The starting design was a 76-residue minibinder directed at a host attachment protein from a Bdellovibrionales bacterium, or possibly one domain of that protein.

Target sequence: MLEKLTWVVVADESQAKVFSYLHLHKGLDFKTCLAFPEGQDKIHEFTTERPTRKNYTQTHKHTSAGEVDVEHQLSQQFAKEVAEYLDQARTAKKFEELVIIAPPKFLGDLRAKLSTGTAKVVKATINKELTHAPTEEVMKQVEAL

Starting binder sequence: MTDEERVILLVKRQIPESPQDLTMEDLELTSITLPDPEQGYYILRFKARNGTVFRGEYIGGRLLIEKLTPEEAAAQ

In silico complex, binder last:
């Protein structure tokens, strides 16, 4: 009855940091990070050359014309993975309300992948790229809602 | 450097600093396991100075990092 369990997700196309909102201390408690670091760092090619367990195709190929399409596909796949994580956590009753902070394009991709149940509990969204911001800045944004 | 060392640094980099958590000051790697060496699959545990345990899972360029509850940390 008092306060709902609130999670705050700060995300972009390469990472999603998940916090619970600590109402008594007005702070954020880190829970989980999902990351796909190669989506932002094009210099470290050797990290993307290893095959994944789910995909045995080599994902690191030299295609000068296709690089933008690959980045879009990886961003859509990451958005789907984040949405699935959130739906599993919601179904397990880990949160009752959700705040999403993400740059506009990724926010749109993520919202399109949310289940109906998860979409219904999105309390607020903030169109900002804050994945590299200190936790205190994220907290200020949440409290200004 | 080695793939193992790189994965350790990637996991540490993704754990956010927080005044409430204090976990970012002195993370100690307490275990590293390769359940599937051919897939580059790593499971890591870090322990912060205040006793908080984090579990990292890395495969195929993807990371999952979790802050463990005390019960979860004690289960292993």
């Amino acid at each position: 009855m008092l306060e709902k369990l609130t999670w705050v997700v700060v995300a972009d196309e390469s990472q999603a940091k998940v916090f619970s909102y600590l109402h008594l201390h007005k702070g954020l408690d880190f829970k989980t990070c999902l990351a796909f670091p190669e989506g932002q760092d094009k210099i470290h090619e050797f990290t993307t050359e290893r095959p994944t367990r789910k995909n045995y195709t080599q994902t690191h190929k030299h295609t000068s014309a296709g690089e933008v399409d690959v980045e879009h596909q990886l961003s859509q796949q990451f958005a789907k993975e984040v949405a699935e994580y959130l739906d599993q956590a919601r179904t397990a009753k880990k949160f009752e309300e959700l705040v999403i902070i993400a740059p506009p394009k990724f926010l749109g991709d993520l919202r399109a992948k949310l289940s109906t149940g998860t979409a219904k509990v999105v309390k607020a969204t903030i169109n900002k790229e804050l994945t590299h911001a200190p936790t205190e800045e994220v907290m200020k944004q949440v409290e200004a809602l | 450097m080695t793939d193992e060392e790189r994965v350790i640094l990637l996991v540490k980099r993704q754990i956010p600093e927080s005044p409430q958590d204090l976990t970012m000051e002195d993370l100690e790697l307490t275990s590293i396991t390769l359940p599937d060496p051919e897939q580059g699959y790593y499971i890591l545990r870090f322990k912060a100075r205040n006793g908080t345990v984090f579990r990292g899972e890395y495969i195929g360029g993807r990371l999952l990092i979790e802050k463990l509850t005390p019960e979860e940390a004690a289960a292993q």

The binder's fourth strand lay alongside a target strand, with backbone hydrogen bonds joining binder L63, I65 and K67 to target A35, C33 and K31, respectively. Binder R62 and K67 formed salt bridges with target E81 and D29. The first helix rested against the target through L10, Q14 and P16, while binder P16, F54 and K67 gathered around target F30.

All structures and changes in binding described here were computed, and none was measured. Each design was made from, and compared with, the best one so far, called the template.

## Design 1: positions 14, 39 and 67

The binder received three substitutions: Q to A at position 14, Q to N at position 39 and K to L at position 67. Helical Q14 had packed against target A35, loop residue Q39 had made no lasting contact, and K67 had engaged target D29, F30 and K31. Together they were predicted to diminish binding, so the template stood.

The binder shifted, A14 only grazed target C33, and L67 kept the F30 and K31 contacts but lost the salt bridge. Reduced packing or lost charge pairing could have contributed, but this design could not separate them.

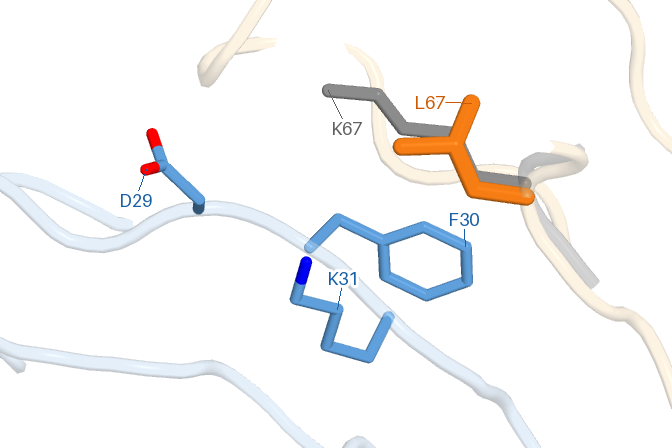
K to L at binder position 67 beside target D29, F30 and K31, with the old side chain gray, the new one orange and target residues blue. Throughout, dashed lines are the polar contacts of just the one model drawn; the text follows the consensus of the predictions, so the two can differ.

## Design 2: position 6

R6, in the binder's first helix, only brushed target E38. Changing R to Q at position 6 left predicted binding essentially unchanged and was not kept. Glutamine made no persistent contact, suggesting that the arginine had contributed little despite the opposite charge nearby.

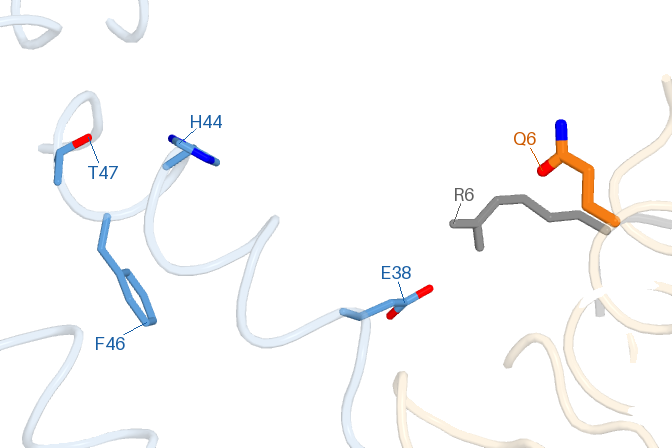
R to Q at binder position 6, with target E38, H44, F46 and T47.

## Design 3: positions 35, 39 and 52

This design combined P to A at position 35 in the first strand, Q to L at position 39 in a loop, and T to D at position 52 in the third strand. None of the original residues touched the target consistently. The combination was predicted to boost binding and became the template.

The replacements made no stable target contacts either, so the interface offered no explanation. An effect on the binder's own fold was possible, but no single substitution could be credited.

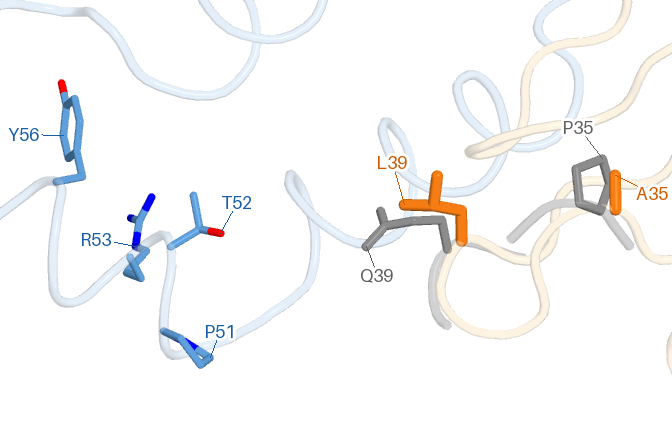
Q to L at binder position 39 and P to A at position 35, with target P51, T52, R53 and Y56.

## Design 4: position 66

On the pairing strand, E66 lightly touched target K31 and T32. Substituting E to D at position 66 made no appreciable difference to predicted binding, and the template was retained. The shorter side chain came with a hydrogen bond to target T32, which may have gained little over bonding to water.

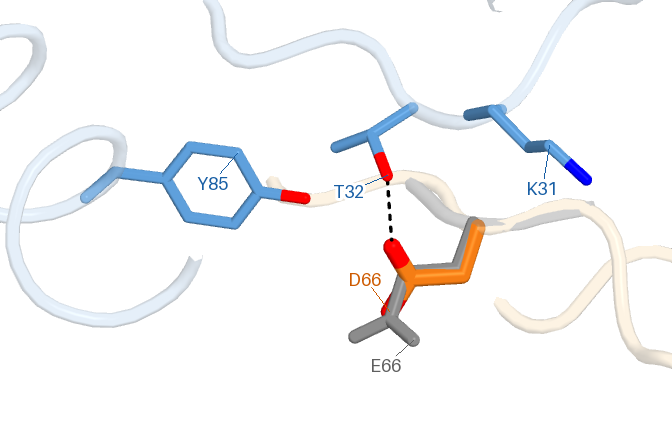
E to D at binder position 66, with the old binder overlaid on the new pose and target K31, T32 and Y85 shown.

## Design 5: position 54

The substitution F to Y at position 54 altered a third-strand residue that packed against target F30. Predicted binding stayed about level, so F54 remained. Tyrosine preserved the packing, suggesting that either aromatic ring served and that the added hydroxyl offered nothing further.

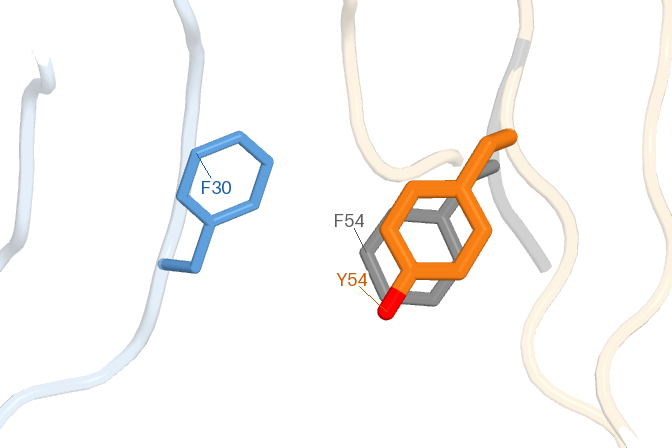
F to Y at binder position 54, next to target F30.

## Design 6: position 16

P16, in the first helix, lay against target F19 and F30. Replacing it, P to A at position 16, was predicted to boost binding, and this design became the template.

Alanine itself had no sustained target contact. However, the binder settled into a different pose, in which its Q14 hydrogen-bonded to target Q15 and its E17 formed a backbone hydrogen bond to target K17. Proline restricts the backbone and lacks the amide hydrogen used in helical bonding, so its removal probably let neighboring residues fit better.

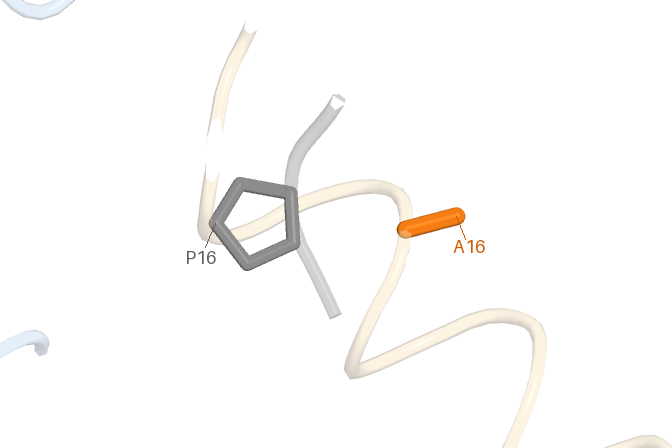
P to A at binder position 16, with the old binder overlaid on the new pose and no target residue near enough to draw.

## Design 7: position 63

In the template, L63 bonded through its backbone to target A35 and packed against target P37. With L to E at position 63, the prediction for binding hardly moved, and leucine was kept. Glutamate maintained both interactions. The backbone bond needed no particular side chain, and glutamate's methylene groups could plausibly supply the modest packing.

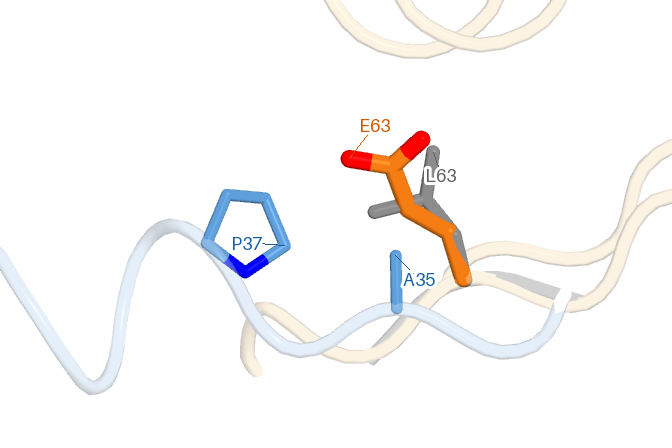
L to E at binder position 63, with target A35 and P37.

## Design 8: position 67

K67 paired with target D29, packed on F30 and made a backbone hydrogen bond with K31. The lone substitution K to F at position 67 was predicted to leave binding much as it was, and it was not adopted.

Phenylalanine retained the packing and backbone bond without the salt bridge. The charge pair thus appeared dispensable, at least with an aromatic replacement, making its loss a less convincing explanation for design 1.

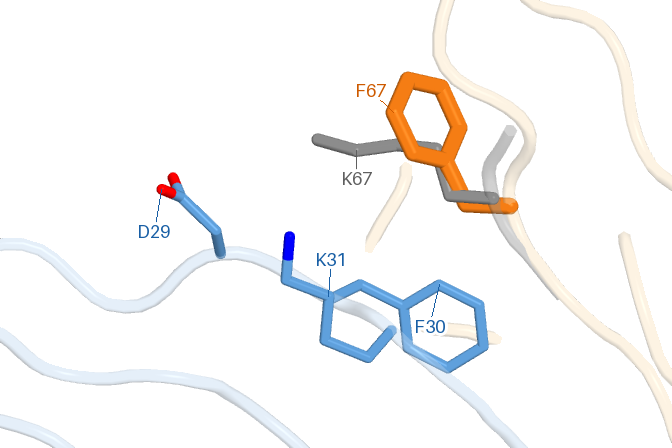
K to F at binder position 67, with target D29, F30 and K31.

## Design 9: position 10

Next came L to M at position 10, where the helical leucine no longer touched the target consistently in the template. No clear change in binding was predicted, and the template stood. Flexible methionine reached target P37 as the pose shifted, but that contact apparently brought no net advantage.

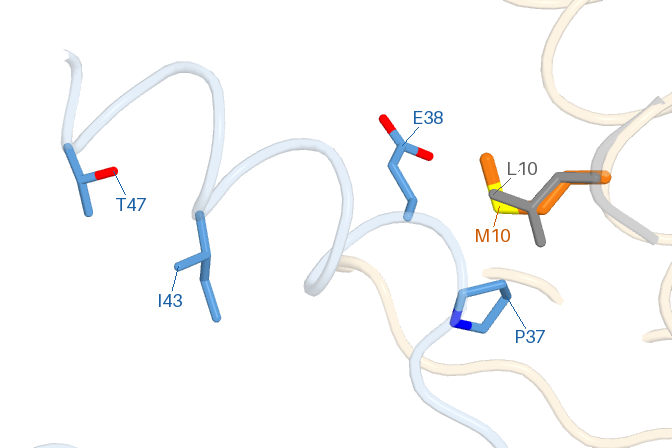
L to M at binder position 10, with target P37, E38, I43 and T47.

## Design 10: position 20

Q20 lay in the loop after the first helix, without a regular target partner. Exchanging Q to E at position 20 had little effect on predicted binding and was not carried forward. Glutamate merely skimmed target F30, so the new charge seemed to have nothing to pair with in this loop arrangement.

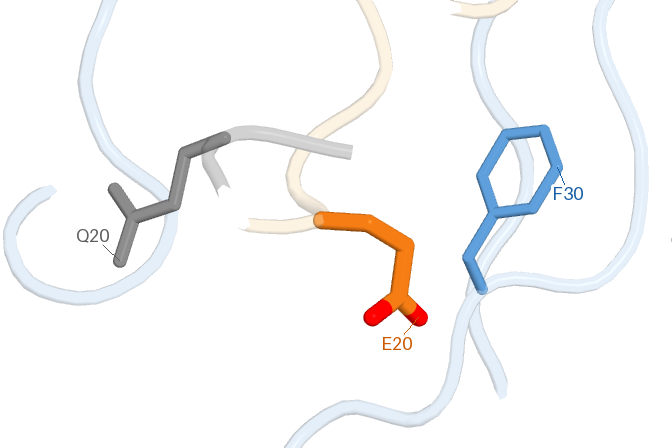
Q to E at binder position 20, with the old binder overlaid on the new pose and target F30 shown.

## Design 11: position 19

In the same loop, P19 also lacked a lasting target contact. The substitution P to I at position 19 was predicted to boost binding, giving a new template.

Isoleucine packed against target F30, and neighboring binder Q20 gained a hydrogen bond to target T135. The benefit could have come from covering the aromatic ring, from freeing the loop of proline's constraint, or from both.

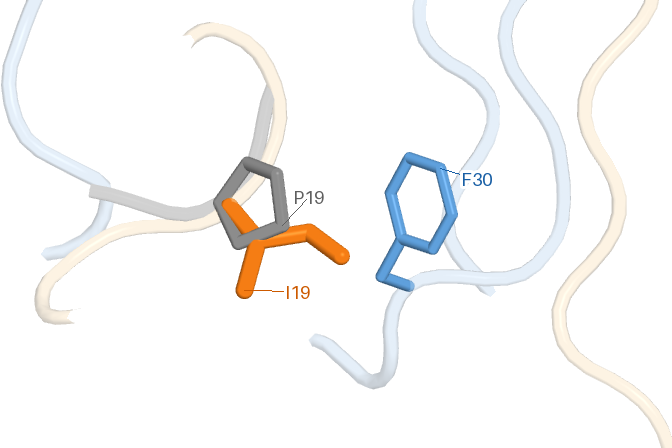
P to I at binder position 19, beside target F30.

## Design 12: positions 18, 19 and 20

Three adjacent residues changed: S to N at position 18, I to A at position 19 and Q to K at position 20. Helical S18 and loop residue I19 had packed on target F30, while Q20 had hydrogen-bonded to target T135 and E136. This set was predicted to diminish binding sharply and was discarded.

N18 pressed against target K17, F30 and C33, A19 lost steady contact, and K20 scarcely reached E136. Binder E17 also lost its backbone bond to target K17. The larger residue at 18 and the missing polar bonds at 20 were both plausible causes.

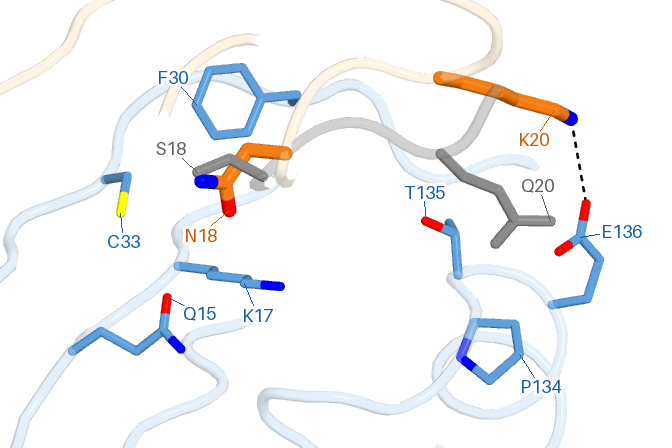
S to N at binder position 18 and Q to K at position 20, with target Q15, K17, F30, C33, P134, T135 and E136.

## Design 13: position 19

Here I to A at position 19 was made alone, shortening a side chain that rested on target F30. Binding was predicted to be about the same, and I19 stayed.

Alanine still touched F30. Binder Q20 traded its hydrogen bonds to target T135 for bonds to the backbone of target L28 and F30, while packing on T135, and binder L64 lost contact with target Y85. Since alanine sufficed, the gain in design 11 probably owed more to removing proline than to adding bulk. This substitution alone also could not account for design 12.

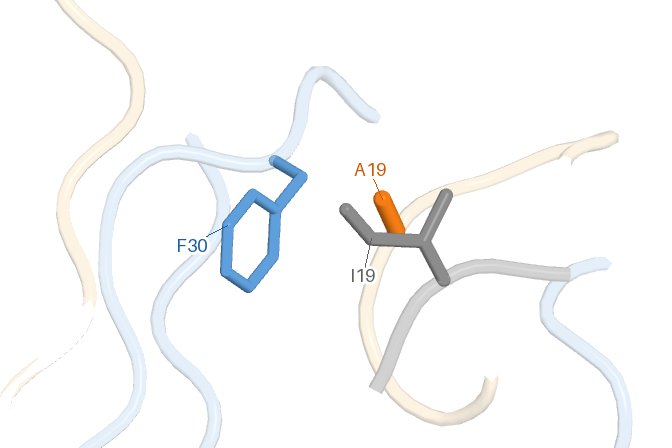
I to A at binder position 19, beside target F30.

## Design 14: position 62

R62, on the fourth strand, packed against target F36 and E81 and formed a salt bridge with the latter. Changing R to Q at position 62 neither boosted nor diminished predicted binding noticeably, so arginine remained. Glutamine kept only the F36 contact. As at position 67, the salt bridge seemed to add little, perhaps because water competed for the charges.

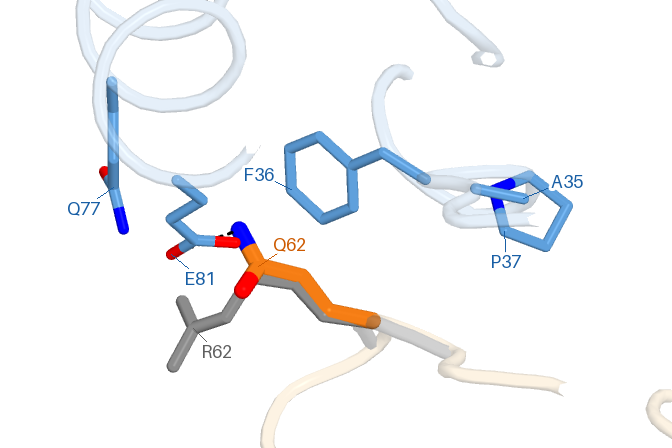
R to Q at binder position 62, with target A35, F36, P37, Q77 and E81.

## Design 15: position 65

I65 sat midway along the pairing strand, sharing a backbone hydrogen bond with target C33. A large drop in binding was predicted for I to E at position 65, and the template was unchanged.

The backbone bond survived, and glutamate lay against target F30 and C33, while binder L64 lost its packing on target Y85. Placing a carboxylate among nonpolar groups likely cost hydration without providing a charged partner. Losing isoleucine, which favors strands, may also have unsettled the binder.

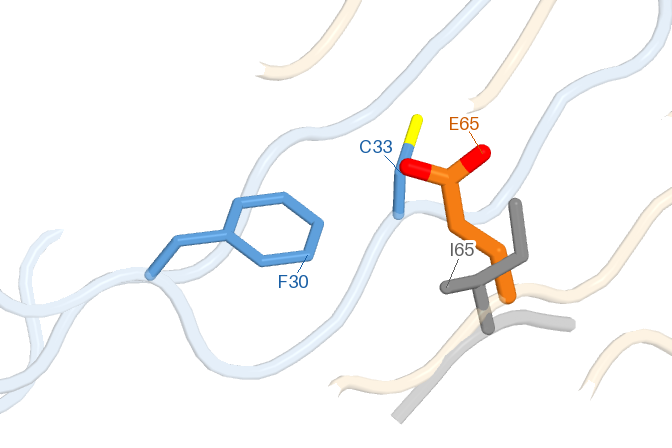
I to E at binder position 65, with target F30 and C33.

## Design 16: position 64

The adjacent strand residue, L64, packed against target L34 and Y85. The substitution L to K at position 64 was roughly neutral for predicted binding and was not kept. Lysine held both contacts and also reached target T32. Its hydrocarbon stem could presumably stand in for leucine while its charged tip stayed in water.

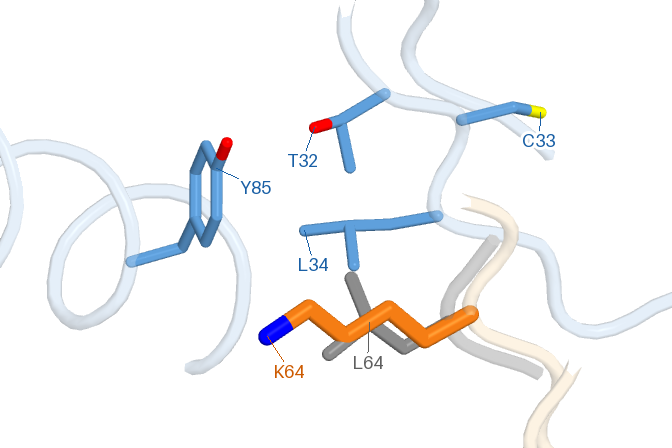
L to K at binder position 64, with target T32, C33, L34 and Y85.

## Design 17: positions 18, 64 and 67

This design joined S to N at position 18, L to K at position 64 and K to R at position 67. S18 had touched target F30, L64 had touched L34 and Y85, and K67 had engaged D29, F30 and K31. The three together were predicted to diminish binding, leaving the template in place.

K64 behaved as before, and R67 kept lysine's interactions while adding a hydrogen bond to the target F30 backbone. N18 packed against target K17, F30 and C33 and hydrogen-bonded to K17, but binder E17 again lost its backbone bond to that residue. The parallel with design 12 suggested crowding by asparagine, although it was never tested alone.

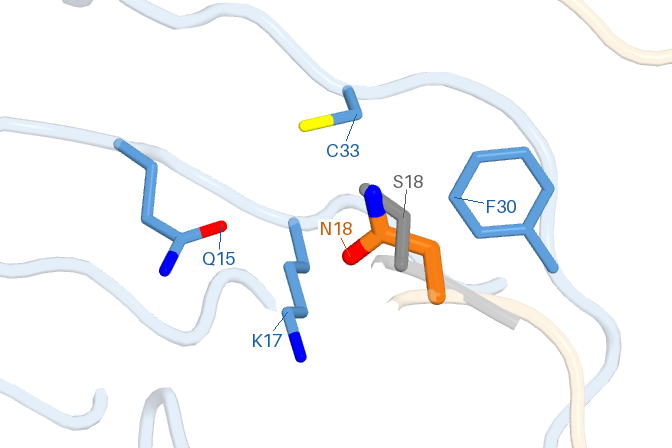
S to N at binder position 18, with target Q15, K17, F30 and C33.

## Design 18: position 20

The template's Q20 hydrogen-bonded to target E136 and to T135, including its backbone. Introducing Q to W at position 20 was predicted to diminish binding, so glutamine was retained.

Tryptophan packed on T135 without those bonds, and binder L64 lost contact with target Y85. The bulky ring was probably a poor substitute for an amide at this polar patch. The tolerance of glutamate in design 10 was consistent with this, since Q20 had not yet formed these bonds.

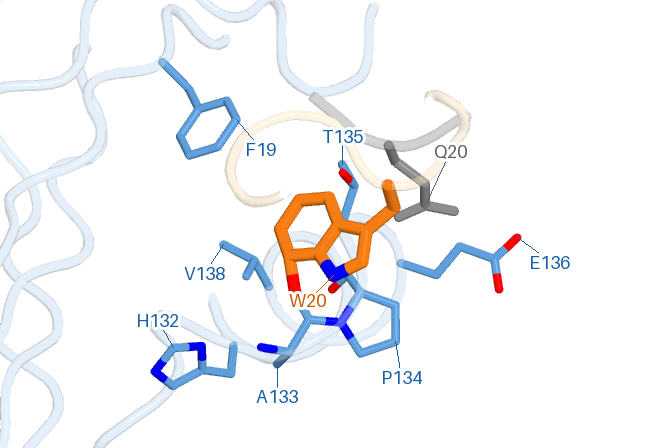
Q to W at binder position 20, with target F19, H132, A133, P134, T135, E136 and V138.

## The final template and the target's preferences

Design 11 was the best overall, carrying A16, I19, A35, L39 and D52. Relative to the start, these substitutions were predicted to boost binding greatly, and the interface was modelled with confidence.

Final binder sequence: MTDEERVILLVKRQIAESIQDLTMEDLELTSITLADPELGYYILRFKARNGDVFRGEYIGGRLLIEKLTPEEAAAQ

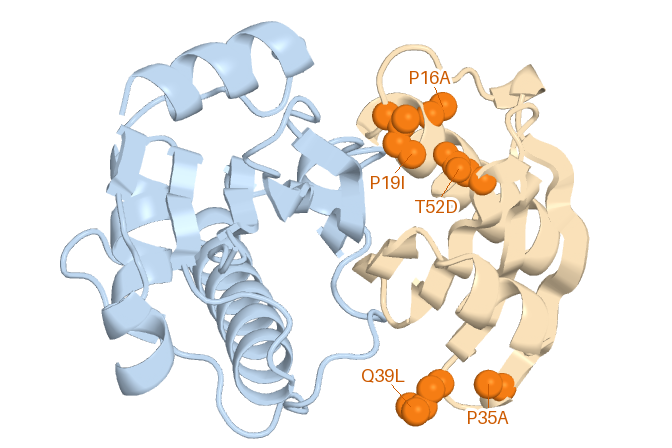
The final complex, with the target pale blue, the binder pale orange and side chains that differ from the start as orange spheres.

The predictions favored a binder whose strand paired through positions 63, 65 and 67 with target A35, C33 and K31, and whose residues 18, 19, 54 and 67 surrounded target F30. Position 65 favored nonpolar isoleucine over glutamate, and either phenylalanine or tyrosine suited 54. Positions 62, 63, 64 and 67 accepted changes in charge where some packing survived, and neither the E81 nor the D29 salt bridge appeared essential.

In the helix and following loop, the predictions favored alanine at 16, isoleucine or alanine at 19 and, more tentatively, a small serine at 18. This arrangement placed binder Q14 and E17 against target Q15 and K17, binder R13 in a salt bridge with target D41, and the polar Q20 beside target T135 and E136. The choices to avoid were proline at 16 or 19, a negative charge at 65, a bulky aromatic at 20 and probably asparagine at 18.